User: The target is a type II toxin-antitoxin system RelE/ParE family toxin from Shewanella.

Target sequence: MDKYTAMAGPEVASIFEDMILSKGYINTNGMRGYEVEMRLPKDETRLIQHIYIVDDHLLLLVAGYQSSREEQTARNFLDSVQRL

Starting nanobody, numbered sequentially: QVQLVESGGGPVEAGGSLRLSCAASGRIDDDDRMAWFRQAPGKEREFLSVLRWGDGTASIADSVKGRFTMSRDPAKITVYLQMNGLKPEDTAVYYCAAVSLDVDTRYLTYSITTDWGQGTQVTVSS

Here is the predicted structure of the unmutated complex.
Amino acid sequence: MDKYTAMAGPEVASIFEDMILSKGYINTNGMRGYEVEMRLPKDETRLIQHIYIVDDHLLLLVAGYQSSREEQTARNFLDSVQRL
Amino acid sequence: QVQLVESGGGPVEAGGSLRLSCAASGRIDDDDRMAWFRQAPGKEREFLSVLRWGDGTASIADSVKGRFTMSRDPAKITVYLQMNGLKPEDTAVYYCAAVSLDVDTRYLTYSITTDWGQGTQVTVSS
Repeated sequence: MDKYTAMAGPEVASIFEDMILSKGYINTNGMRGYEVEMRLPKDETRLIQHIYIVDDHLLLLVAGYQSSREEQTARNFLDSVQRL
Repeated sequence: QVQLVESGGGPVEAGGSLRLSCAASGRIDDDDRMAWFRQAPGKEREFLSVLRWGDGTASIADSVKGRFTMSRDPAKITVYLQMNGLKPEDTAVYYCAAVSLDVDTRYLTYSITTDWGQGTQVTVSS
């Protein structure tokens, strides 16, 4: 019996608090979710997670970047998600 | 994969103290996190504390700050939750978790792996 699912966005933020650049609830194309942005400990890589619950399933989208120019490209990808 | 075994739960009177233990079998890397959660019947799982394994640096949720503290014993590969000033609302099953962040720099992706213990019951009587 699996009494735990994957961690929710706020739990991820609590667990990796020392790596968090930003966190908060989001709404992407009508889907309520949670964003966590983290800085990796070894380099300048930054990871943006978008976490949604869709029909009782976890949807996790991740995009990484290393420069401010690349950040917008990563966010454009993450913001394109929608239900079909 | 790491196996976690919680212990130290049980009944306690309000105002009392308990120390929970979570012993790990297997390797815990320096960047891994060990965490405590609790879940009361009919409620969502609540985060309580997290500790970075490599240096023992811990953070405590605001709801229990000042009453609960987290620590580790690296020789026993064990983390502890010291609970003081217990109240009936602390009654719950307490869970230990080991959480790893695995990064694949080839594809700029990562995954989070969580290993859970089976839980230990804490019951605080008034």

Model: Every structure and outcome here is a model's prediction, and none is a measurement.

User: What happens when the nanobody takes R to I at position 33 and L to I at position 101?

Model: R33, in CDR1, lies against target I15 and F16 and forms a salt bridge with D18. L101, in CDR3, contacts target F16 and M19. The variant is much less likely to bind, by the model, and has no reliable pose. Losing the charge pair may matter, but either substitution could be responsible.

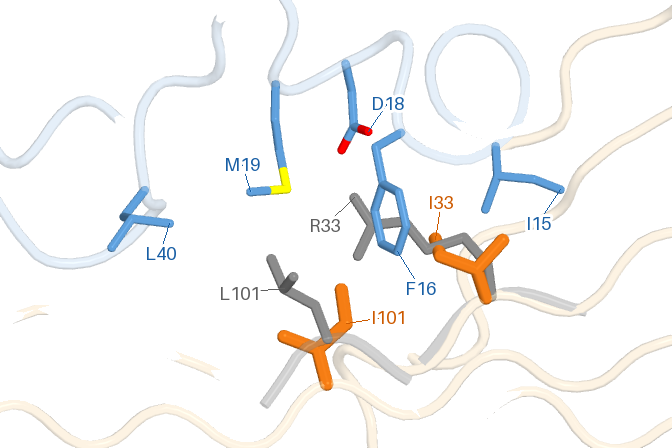
R to I at 33 and L to I at 101, overlaid on the earlier pose near target F16, D18 and M19, with old side chains gray, new ones orange and target residues blue. Each close-up shows one of several predicted models, with close polar atoms joined by dashes; only those that persist from model to model count as bonds in the text.

User: Next are S to W at position 100 and L to K at position 101.

Model: Nanobody S100 only grazes target F16, beside L101's nonpolar contacts. Predicted binding becomes far less likely, with no dependable placement. Tryptophan may crowd the site, or lysine's charge may suit it poorly.

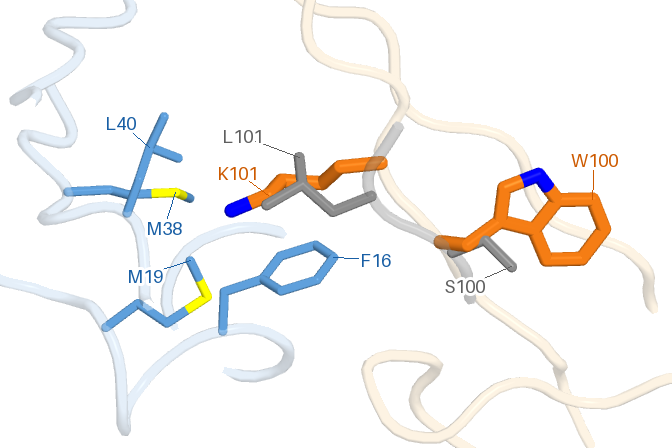
S to W at 100 and L to K at 101, near target F16 and M19.

User: And V to Y at position 99 with Y to M at position 110?

Model: In CDR3, V99 sits against target M7, I15 and F16, while Y110 contacts L47 and V62 and hydrogen bonds to Q49. The model rates this less likely to bind and cannot place it confidently. Tyrosine may be too large for valine's space, though the pair obscures the cause.

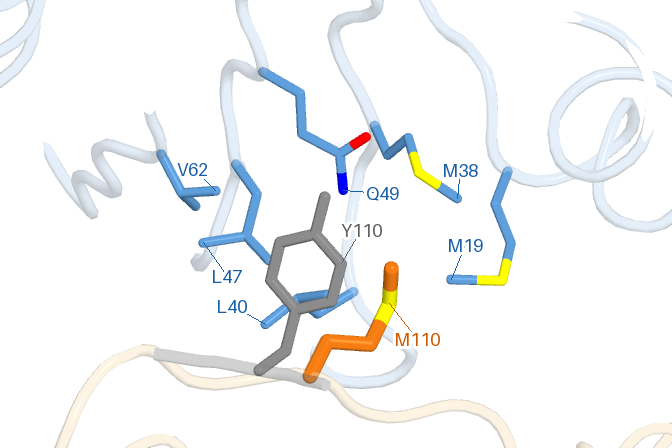
Y to M at 110, near target L47, Q49 and V62.

User: What about just R to T at position 33?

Model: This replaces the arginine that touches target I15, F16 and D18. Binding is much less likely in the prediction, and no clear pose emerges. Short, neutral threonine probably supplies neither the salt bridge nor arginine's reach across the helix.

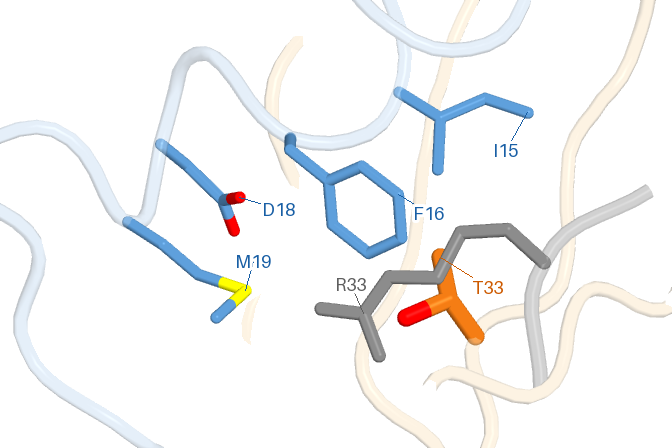
R to T at 33, near target I15, F16 and D18.

User: How do R to F at position 33 and L to Y at position 108 fare?

Model: R33 pairs with target D18, and CDR3's L108 brushes target T45, L47 and G64. The computed chance of binding falls sharply, leaving no trustworthy pose. Phenylalanine cannot pair with D18, which could suffice to explain it, so tyrosine's effect is unknown.

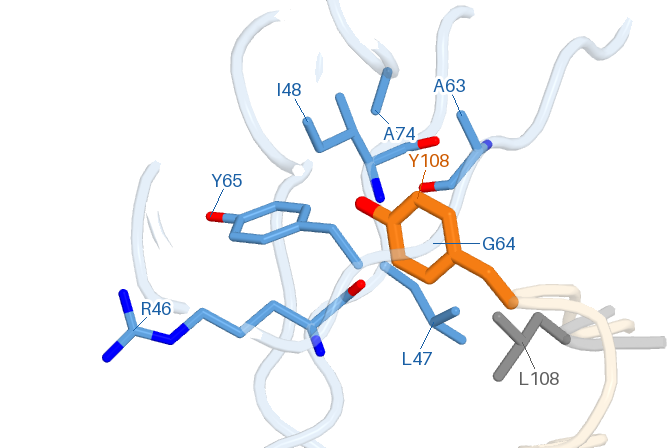
L to Y at 108, overlaid on the earlier pose near target L47, G64 and Y65.

User: Now S to A at position 59 and Y to S at position 110.

Model: S59, in CDR2, skims target E17, and Y110 rests on target L47, Q49 and V62. This design is more likely to bind, by the model, and becomes the baseline. A59 still skims E17, while S110 lightly touches L47, Q49, L60 and V62. Thinner contacts do not explain the gain, and neither substitution can be credited alone.

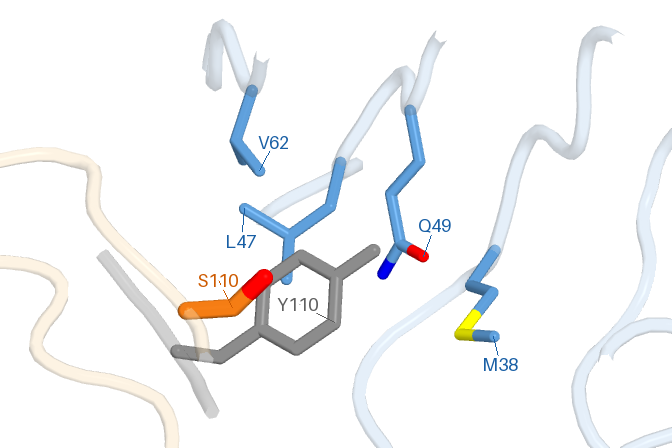
Y to S at 110, near target L47, Q49 and V62.

User: What follows from V to I at position 50 and V to F at position 103?

Model: CDR2's V50 meets target I15, and CDR3's V103 meets target L40 and L47. Against the new baseline, the model finds binding far less likely and settles on no pose. Both side chains grow, so crowding is plausible.

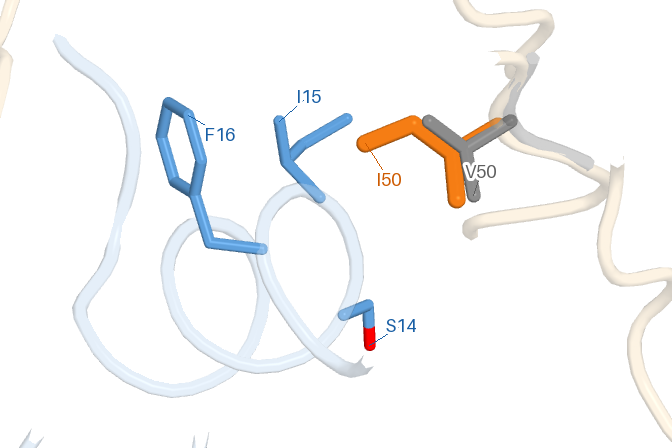
V to I at 50, overlaid on the earlier pose near target S14, I15 and F16.

User: And L to F at position 101?

Model: Baseline L101 leans on target F16. The variant is predicted to be much less likely to bind, without a credible pose. Phenylalanine is also hydrophobic, which suggests that size and shape matter here.

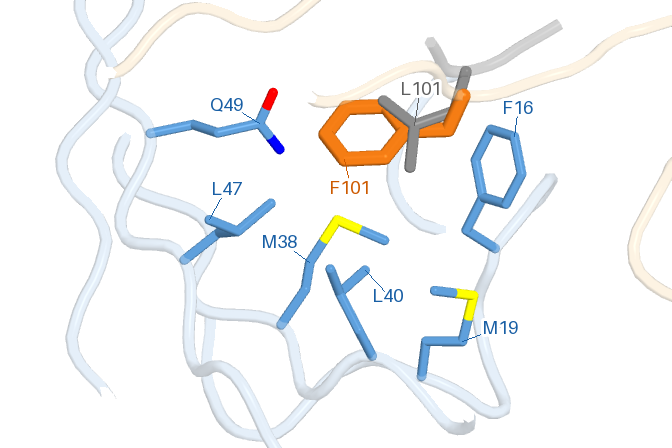
L to F at 101, near target F16, M19 and L40.

User: What does S to N at position 110 do?

Model: S110 has only glancing contact with target L47, Q49, L60 and V62. With asparagine, the model makes binding more likely, so this is carried forward. N110 packs against L47 and V62 and hydrogen bonds to Q49. It probably offers better reach than serine without the starting tyrosine's bulk.

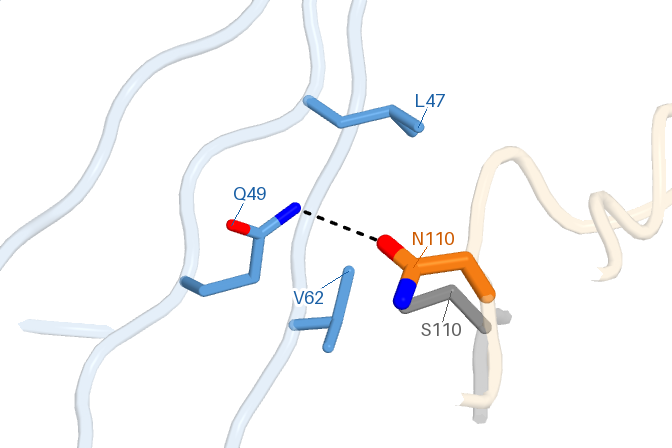
S to N at 110, near target L47, Q49 and V62.

User: The next step has R to K at position 33 and I to V at position 112.

Model: R33 bridges to target D18, and CDR3's I112 covers target V12 and F16. The design comes out far less likely to bind in the model, and its placement is uncertain. Lysine keeps the charge but lacks arginine's broad, flat tip, and valine offers less surface. Either could contribute.

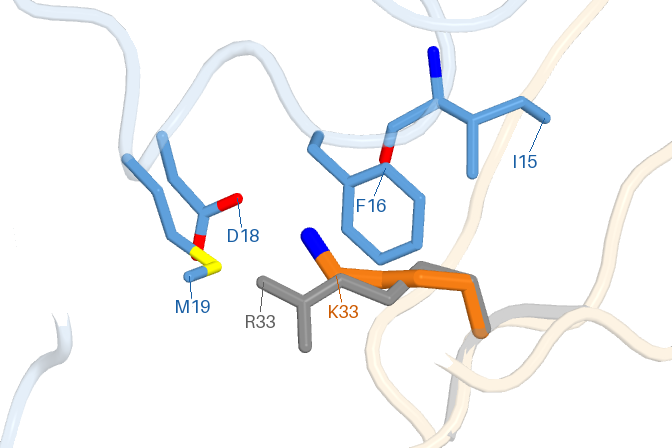
R to K at 33, overlaid on the earlier pose near target I15, F16 and D18.

User: How about D to W at position 31 with V to L at position 103?

Model: CDR1's D31 has no consistent target contact, while V103 touches target L40 and L47. Binding is computed to be much less likely. W31 reaches target M19 and P41, L103 keeps only L40, and nanobody R52 gains a salt bridge with D18. Added contacts evidently do not guarantee improvement, and the cause is unclear.

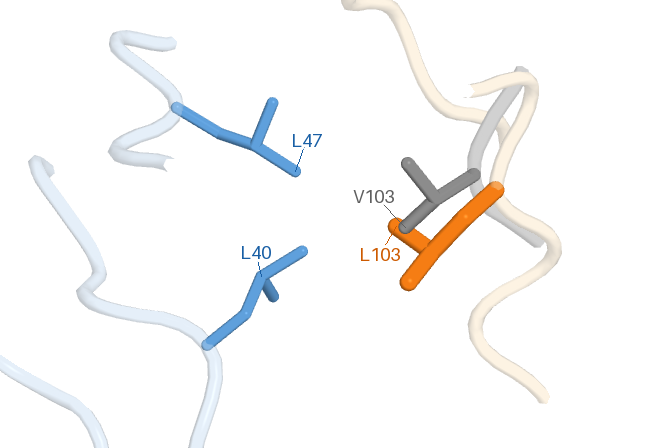
V to L at 103, near target L40 and L47.

User: What about T to W at position 114?

Model: T114, in CDR3, rests on target M7. By the model, this variant is far less likely to bind. The pose shifts and W114 lands on target I15. Nanobody framework residues F37, R45 and Y95 lose contacts with target M7, the A6 backbone and M1, respectively. In this baseline, the large ring seems to displace the target's N-terminal segment.

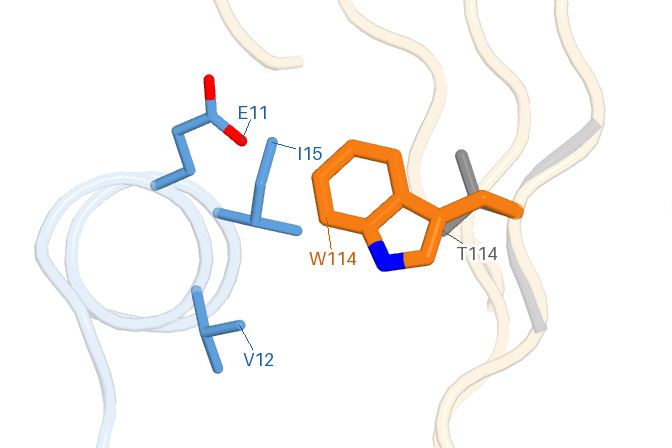
T to W at 114, with the old binder overlaid on the new pose near target E11, V12 and I15.

User: And T to Q at position 114?

Model: The same threonine against target M7 is replaced, and the predicted likelihood of binding drops. Q114 keeps that contact and hydrogen bonds to M7's backbone. However, nanobody I112 loses target F16, and W116 loses M1 and its hydrogen bond to T5's backbone. Those losses probably outweigh the new bond.

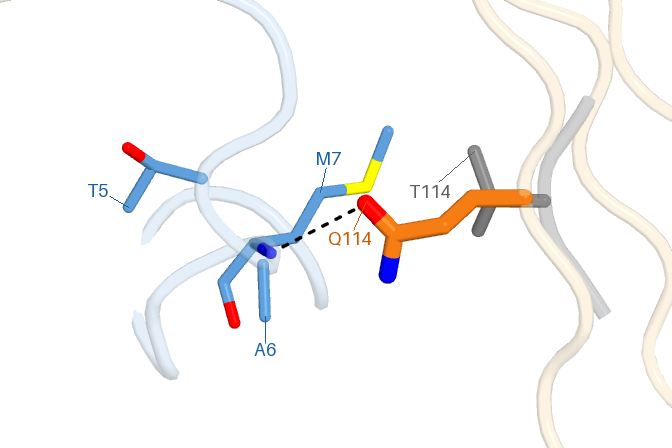
T to Q at 114, near target T5, A6 and M7.

User: Then L to A at position 101 and T to Q at position 109?

Model: In CDR3, L101 contacts target F16 and T109 contacts target V62. The model judges binding much less likely and yields no firm pose. Alanine may leave a gap beside F16, though glutamine could share the blame.

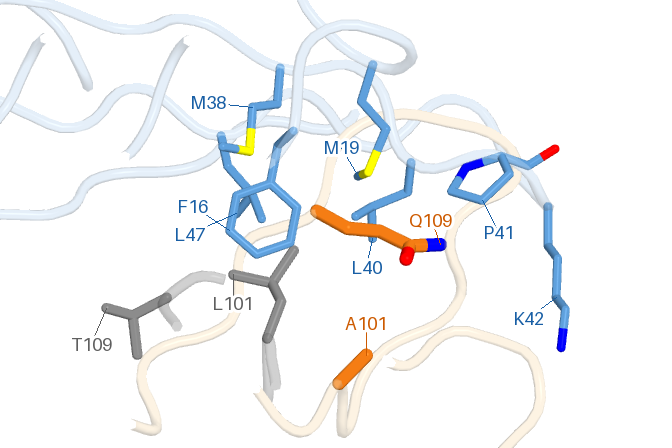
L to A at 101 and T to Q at 109, overlaid on the earlier pose near target F16, M19 and L40.

User: What comes of T to I at position 114?

Model: Here too, T114 starts against target M7. The result is less likely to bind, by the model. I114 holds M7, but nanobody W116 loses it, so the larger side chain may compete with its neighbor.

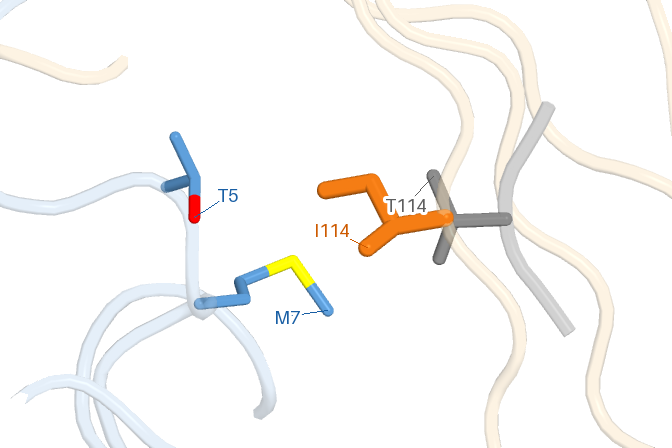
T to I at 114, near target T5 and M7.

User: And I to Y at position 112 with T to W at position 114?

Model: I112 lies on target V12 and F16, and T114 on M7. Together, the substitutions make the design more likely to bind in the model, and both are kept. Y112 retains V12 and F16, adds L60 and hydrogen bonds to Q49. W114 nestles against A6, M7 and L58. Since tryptophan alone does badly, tyrosine may anchor a pose that accommodates it, though tyrosine alone is untested.

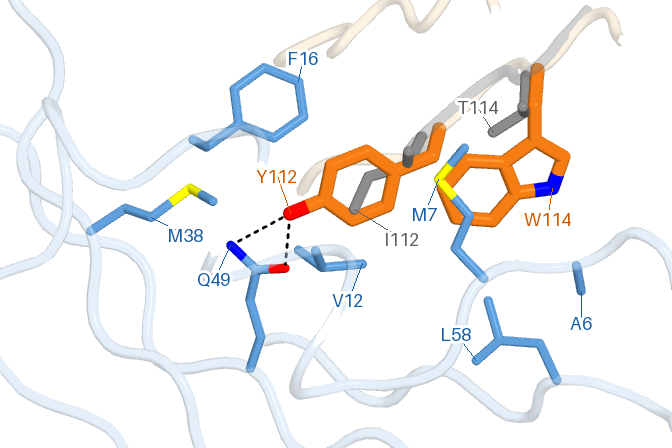
I to Y at 112 and T to W at 114, near target M7, V12, F16, Q49 and L58.

User: Which design is best overall?

Model: That last one, carrying A59, N110, Y112 and W114. By the model it is far more likely to bind than the start, with moderate confidence in its interface.

Final sequence: QVQLVESGGGPVEAGGSLRLSCAASGRIDDDDRMAWFRQAPGKEREFLSVLRWGDGTAAIADSVKGRFTMSRDPAKITVYLQMNGLKPEDTAVYYCAAVSLDVDTRYLTNSYTWDWGQGTQVTVSS

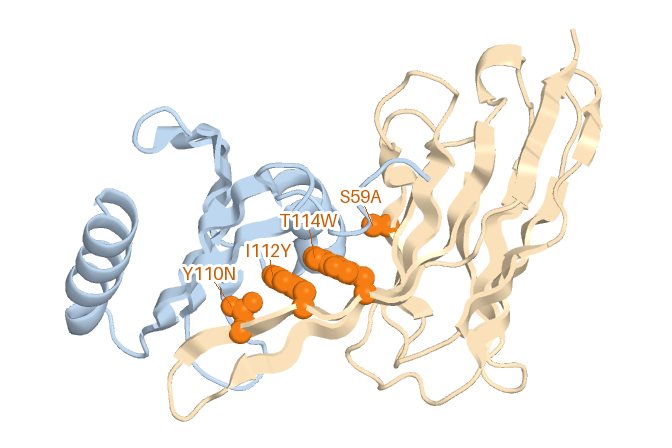
The final complex, with the target pale blue, the nanobody pale orange and side chains that differ from the start as orange spheres.

User: What does this target want from a binder?

Model: The predictions favor nonpolar cover for target M7, I15 and F16, supplied by nanobody F37, V50, V99 and L101, with V103 against target L40. They also favor arginine at 33 opposite target D18. Framework R45 pairs with target E11, while Q39, Y95 and W116 hold the target's N-terminal segment.

On the target's strands, they favor side chains that both pack and hydrogen bond to Q49, as nanobody N110 and Y112 do. Tryptophan at 114 is favored only alongside Y112.

The predictions argue against replacing R33 or L101, or enlarging 114 alone. Extra bulk at 50, 99, 100 or 103 also looks risky, though that evidence comes only from paired substitutions.